Our target is the FMN-dependent NADH:quinone oxidoreductase of Albidiferax ferrireducens: MKLLHVDSSILGTYSVSRQLSAEIVAEWRKSRPDTTVEYLDLALNAPNHFGADAIAIKGIAQPEPTEAQRAENALSEQLVSQFLASDVIVIGAPFYNFSIPTQLKAWIDRLAQPGRTFTYNEKGPLGLATGKTVIVASTRGGAYSTSEGGQAMEHQESYLKVVFGFFGITDVRIVRAEGLAMGDAPKAAALSAARADMELATA

And we start from this 70-residue minibinder: GEHFTEAERRRVDEIAYLAFMFPELYEYVLRELDRIIAEARARGEEGSSRGRIARRALRIALAIQARRRQ

A model of the two together, with the target as the first chain:
């Protein structure tokens, strides 16, 4: 069993998502001690913004990629290979400005690789990254899951479910701690609930 | 049926990606595919790798556009 542990919080040791993602990995390994873990810290080692050198605009009519395009393709191949080699992906995903961190989005943009994570046929797109589990350590200062208004504002968990679903991953599990900036008692309750959810998500 | 190597399938998917994800490139993709197909036909090379890739990618690109219009 191979587990890829991804963190994306910019807050280092202050980060709740880093704390929860590490706890999810530890909990997973309690019942699966042979699990090998690879760690990726996107706050330190994210790919750059998704740029034109990462796509093959000239490749239909033109024979050769530029050196910059080759470098970007090699990085994309490295990241998608790391992802595809993993059976379980644990992602620390703090809620930044109604969405995911830019570093996490940059990683996802490089995973969207035609012929690797998805393909097309005449009937439409088809995800290729089947048989995987994604577990998200979802952390939020405010509370967004308990009202329709809040649910309409979040583009974090909903986005992750859409994009991993596009890759063919239907087993996306959420371990949520929200309301973390609403006082000590709400924070303690959120962490307690997240740890209970964690037991279910790793079972 | 036509058989595609792993590299040929990847190339078809790369071309389809341009048509799917970048609507600004859709007409460029169609023009280049049409040109490649016509050249292959003129040379009797419709069965070549380049010709087969272009025809497959064209079918997918047209299907993508048809779905968008529904």

On the target, the site has a hydrophobic stretch that includes I55, I57 and I60. It also takes in the run from P114 to K123, where a strand carrying F118, T119 and Y120 lies between two loops. The binder's first helix reaches both regions and forms a salt bridge with the target's E77. Its second helix rests on the target's I57 and I60, and its third lies along the target's Y120 to G124.

Every structure and outcome here is computed, with binding judged from modelled interfaces and never measured. Each step edits the best binder so far, which we'll call the parent sequence.

## Step 1: R56→L

We alter the binder's third helix with R56→L, and its predicted grip on the target tightens greatly. The arginine makes a salt bridge with the target's E122, while the leucine has no lasting contact. Elsewhere, the binder's E14 settles against the target's P114 and its I64 against G124, though its R11 and R67 lose hydrogen bonds to the target's backbone.

These contacts don't readily explain so large a gain. Perhaps leucine steadies the helix, and the bridge is dispensable because the binder's R59 also pairs with E122. The edit joins the parent sequence.

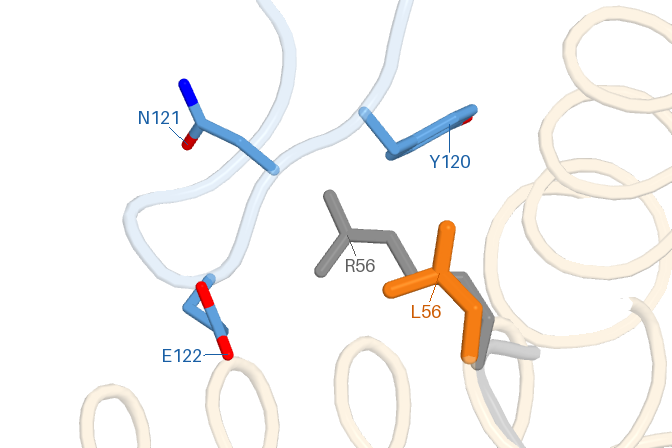
R56→L near the target's Y120, N121 and E122, with the old side chain in gray, the new one in orange and target residues in blue. Only one of the repeated predictions is pictured each time, with dashes for its possible hydrogen bonds; the text goes by what most predictions agree on, which may be fewer bonds.

## Step 2: R50→I

Following R50→I, also in the third helix, the target is predicted to be bound far worse than by the parent sequence. The arginine only grazes the target's I60, the isoleucine makes no stable contact, and the binder's I64 comes away from the target's G124. That is little change for such a drop, so the cause may lie in the binder's own fold. We keep the arginine.

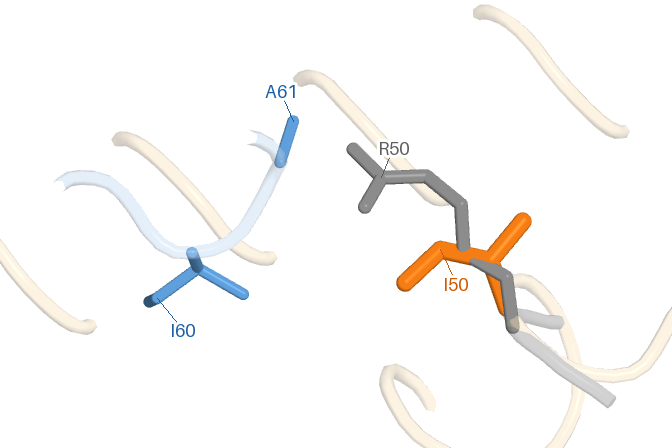
R50→I, with the target's I60 and A61.

## Step 3: F20→L

Next comes F20→L in the first helix, and the expected effect on affinity is detrimental. The phenylalanine just brushes the target's Y120, and the leucine actually sits against it. The binder's L18 and F22 also pick up the target's I55 and F50, respectively, and its R11 regains a hydrogen bond to the backbone of G59. However, the binder's I15 loses the target's I60. Added contacts evidently needn't mean a better design, and we drop the edit.

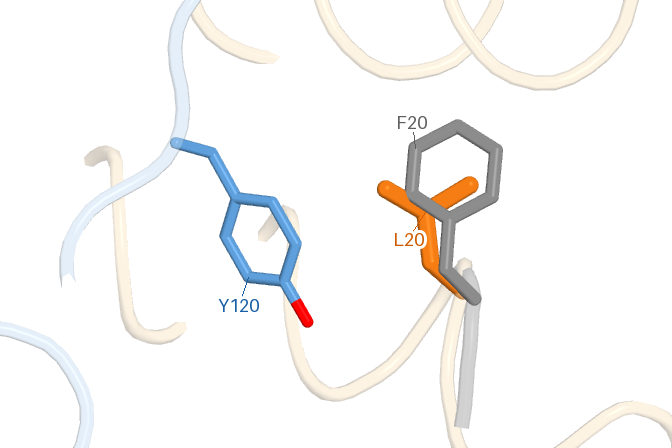
F20→L beside the target's Y120.

## Step 4: A63→N

We try A63→N in the third helix, and modelled binding holds about steady. Alanine and asparagine both lean on the target's E122, and the new amide finds no hydrogen bond there. The binder's E14, L18 and F22 add some packing elsewhere, without a clear benefit. This position seems to have room for a modest polar group, but the parent sequence stays as it is.

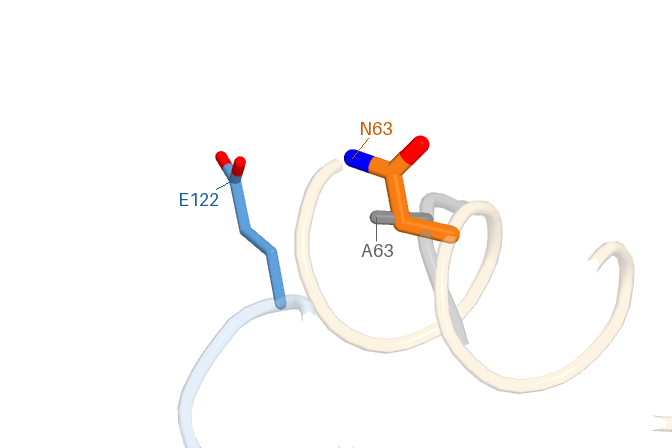
A63→N beside the target's E122.

## Step 5: F22→Y

The predicted effect of F22→Y is that binding gets much weaker. In the parent sequence this phenylalanine, in the loop after the first helix, lies against the target's I55. With tyrosine, the binder can't be placed reliably, so we have no new contacts to read. Tyrosine adds only a hydroxyl, which may be costly to bury against a nonpolar surface with no hydrogen-bonding partner. We leave the edit behind.

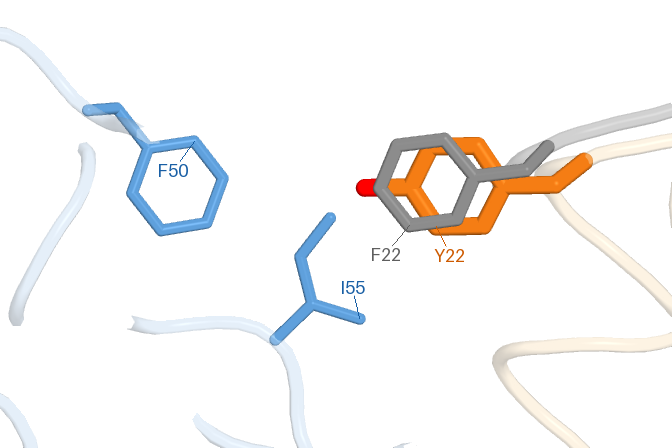
F22→Y, with the target's F50 and I55.

## Step 6: I15→V and R59→Q

Now the binder takes I15→V and R59→Q together, and its computed hold on the target loosens sharply. In the parent sequence, the binder's I15 in the first helix touches the target's I60, and its R59 in the third forms a salt bridge with the target's E122. The edited binder has no trustworthy placement. Valine shortens a hydrophobic side chain and glutamine removes a charge, so either could be responsible. We keep neither.

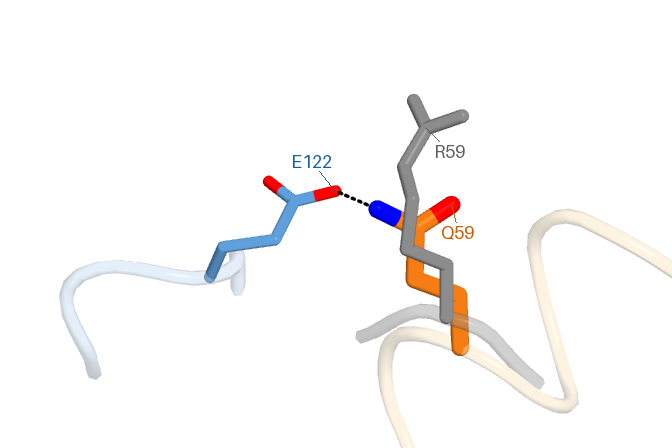
R59→Q near the target's E122.

## Step 7: E14→Y

After E14→Y in the first helix, we expect the target to be bound far less well than by the parent sequence. The glutamate rests against the target's P114, but with tyrosine the arrangement of the complex is uncertain. One possibility is that the ring is too bulky to fit between P114 and the target's hydrophobic stretch. The glutamate stays.

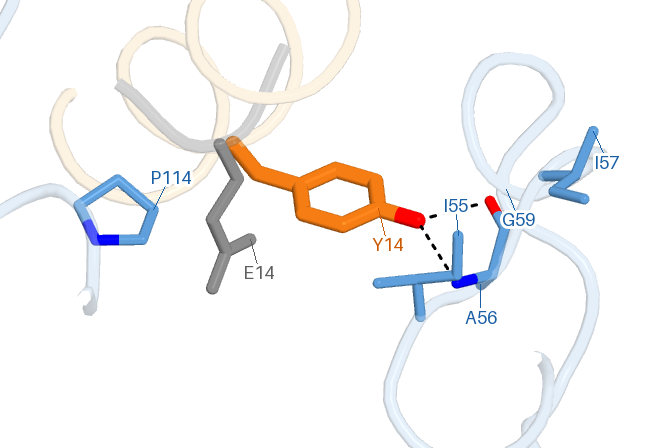
E14→Y among the target's I55, A56, I57, G59 and P114.

## Step 8: R10→K

For R10→K, again in the first helix, the predicted effect on affinity is harmful. The arginine makes a salt bridge with the target's E77 and a hydrogen bond to the backbone of P114, despite lying close to the target's positively charged R116. Lysine retains only the packing against R116.

The binder's D13 and Y28 gain contacts with the target's Y120 and I60, respectively, but these don't compensate. Since the charge is unchanged, arginine's reach and its broad, hydrogen-bonding guanidinium group are probably what count. We hold on to R10.

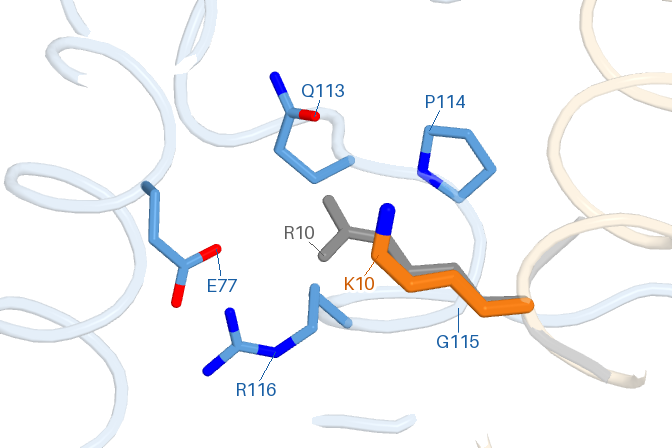
R10→K, with the target's E77, Q113, P114, G115 and R116.

## Step 9: F20→L and R59→E

We try F20→L with R59→E, and binding falls steeply in the model. The parent sequence has a glancing contact from F20 to the target's Y120 and a salt bridge from R59 to the target's E122. The variant yields no dependable complex.

We've seen F20→L do less damage alone, so the charge reversal probably adds to the loss. That would make chemical sense, because it puts an acid where the binder faces another acid. Both edits are discarded.

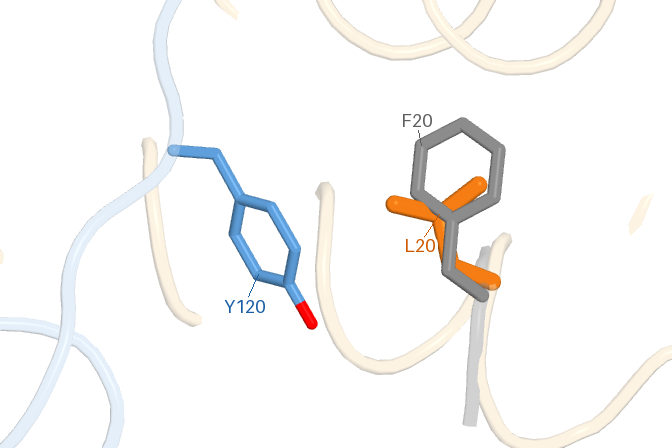
F20→L near the target's Y120.

## Step 10: I15→L and Y17→F

Together, I15→L and Y17→F, both in the first helix, are predicted to give far weaker binding. The original isoleucine meets the target's I60, and the tyrosine lies against its P114 and F118. After the edits, the model can't settle on how the binder sits. They look conservative, one shifting a branch and the other removing a hydroxyl, and we can't tell which matters. The parent sequence is unchanged.

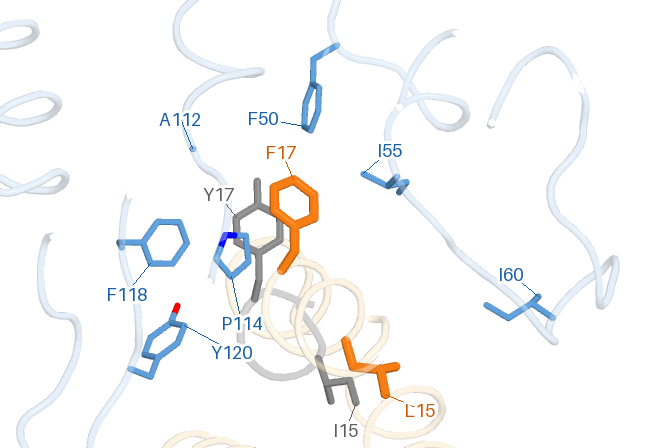
Y17→F and I15→L, with target residues including I60, P114 and F118.

## Step 11: F20→D and D34→N

We change the binder by F20→D and D34→N, and its predicted grip tightens. Where phenylalanine only skims the target's Y120, aspartate both presses against it and hydrogen-bonds to it. Position 34, in the second helix, has no persistent target contact before or after.

Around them, the binder's M21 reaches the target's F166, its F22 reaches F50, and its R11 recovers the hydrogen bond to G59, while its I64 leaves G124. A polar partner may suit Y120 better here than phenylalanine or leucine does, though we can't separate the two edits' contributions. Both enter the parent sequence.

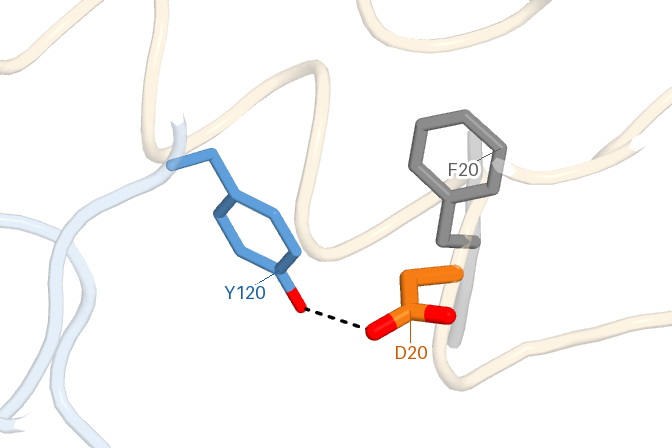
F20→D beside the target's Y120.

## Step 12: E14→Q and F22→M

Following E14→Q and F22→M, the target is expected to be bound worse than by our new parent sequence. Glutamine still touches the target's P114, and methionine still touches its F50 and I55. The binder's R11 moves its hydrogen bond from the target's G59 to the backbone of the target's I60, and the binder's R67 loses its bond to K123. The lost charge could matter, or a flexible methionine may fit less snugly than a ring. Neither edit goes forward.

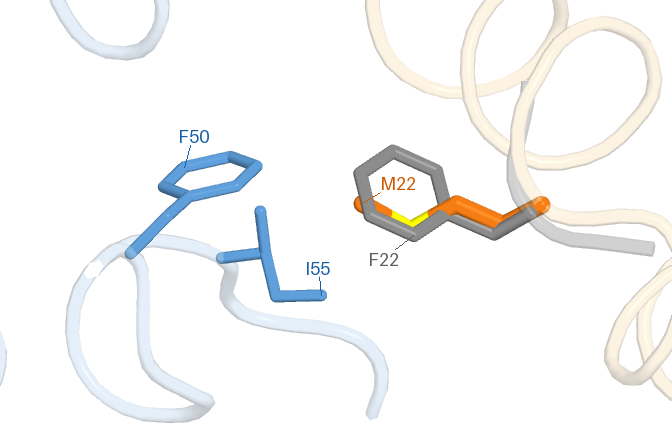
F22→M, with the target's F50 and I55.

## Step 13: E14→D and M21→Q

With E14→D and M21→Q in the first helix, the computed effect on affinity is strongly detrimental. The shorter aspartate only grazes the target's A56 and P114, where glutamate rests on P114. Glutamine, more polar than methionine, trades packing on the target's F166 for faint contact with it and Y120.

The binder's R10 also loses its salt bridge to the target's E77, although its R9 gains a hydrogen bond to T119. The helix appears less well seated, through either edit or both, and we set them aside.

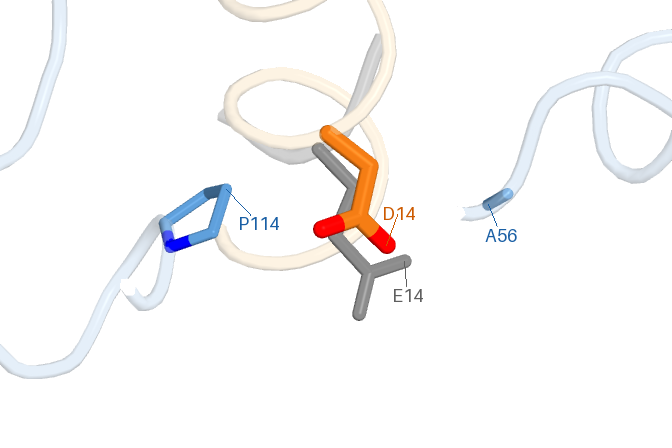
E14→D, with the target's A56 and P114.

## Step 14: D13→Y

We try D13→Y in the first helix, and predicted binding drops. The aspartate lies against the target's P114, G115 and T119, hydrogen-bonding to T119 and to the backbone of Y120. Tyrosine keeps that packing and the bond to T119, and adds contact with Y120. But the backbone bond disappears, as does the one from the binder's R9 to the same residue. Those bonds seem worth more than the extra surface, so we retain the aspartate.

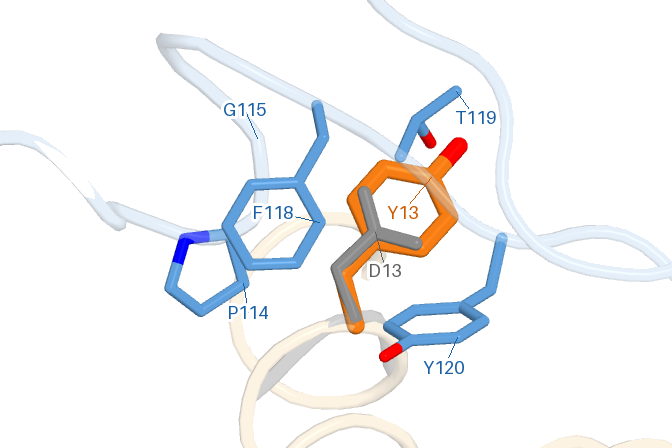
D13→Y, with the target's P114, G115, F118, T119 and Y120.

## Step 15: F22→S and L25→A

The predicted effect of F22→S with L25→A is weaker binding. The binder's F22 covers the target's F50 and I55, and its L25, in the second helix, covers I57. Neither small replacement maintains a contact. The binder's M21 shifts from the target's F166 to I55, and its E14 picks up I57, but this apparently can't replace the lost hydrophobic packing. We keep the larger side chains.

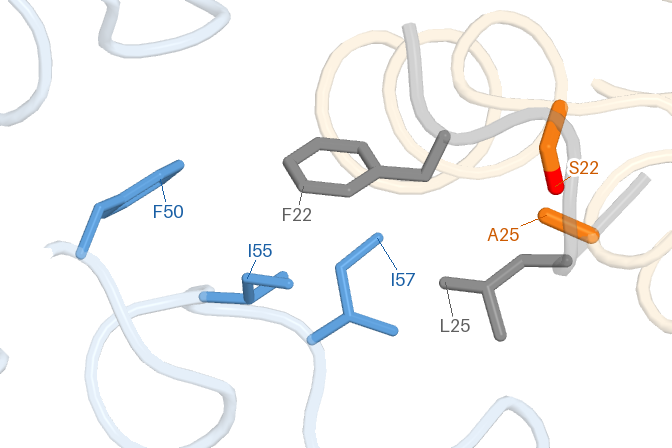
F22→S and L25→A, with the target's F50, I55 and I57.

## The design and its target

The best design comes from step 11 and carries R56→L, F20→D and D34→N. Its interface is modelled with confidence, and its predicted binding is far better than at the start.

Here is its sequence: GEHFTEAERRRVDEIAYLADMFPELYEYVLRELNRIIAEARARGEEGSSRGRIARLALRIALAIQARRRQ

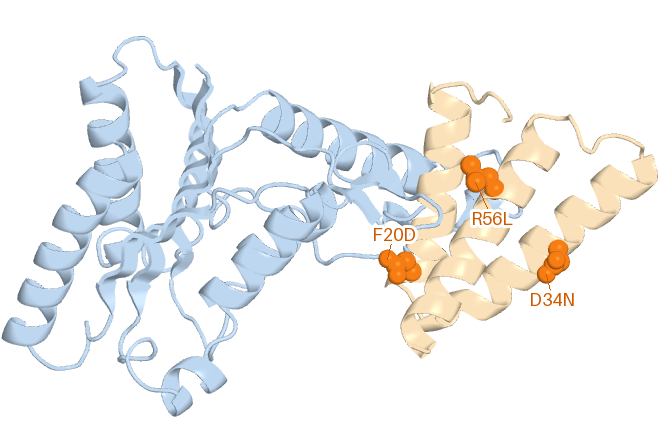
The whole final complex, with the target in pale blue, the binder in pale orange and the side chains that differ from the start as orange spheres.

So what does this target want? The predictions favor substantial nonpolar side chains over its F50, I55, I57, I60 and F166, supplied by the binder's I15, L18, M21, F22 and L25. They also favor precise polar contacts from the first helix: arginine at 10 for the target's E77 and the P114 backbone, and aspartate at 13 for T119 and the Y120 backbone. The binder's E14 and Y17 complete the packing around the target's P114.

In the third helix, the predictions prefer leucine at 56 and arginine at 50, for unclear reasons. They also support arginine at 59 facing the target's E122, and aspartate at 20 facing its Y120, though that evidence comes from paired edits.

They argue against tyrosine at binder positions 13, 14 and 22, lysine at 10, leucine at 20, an acid at 59, and shrinking 22 and 25 together. At this site, even a conservative-looking edit can cost a good deal of predicted binding.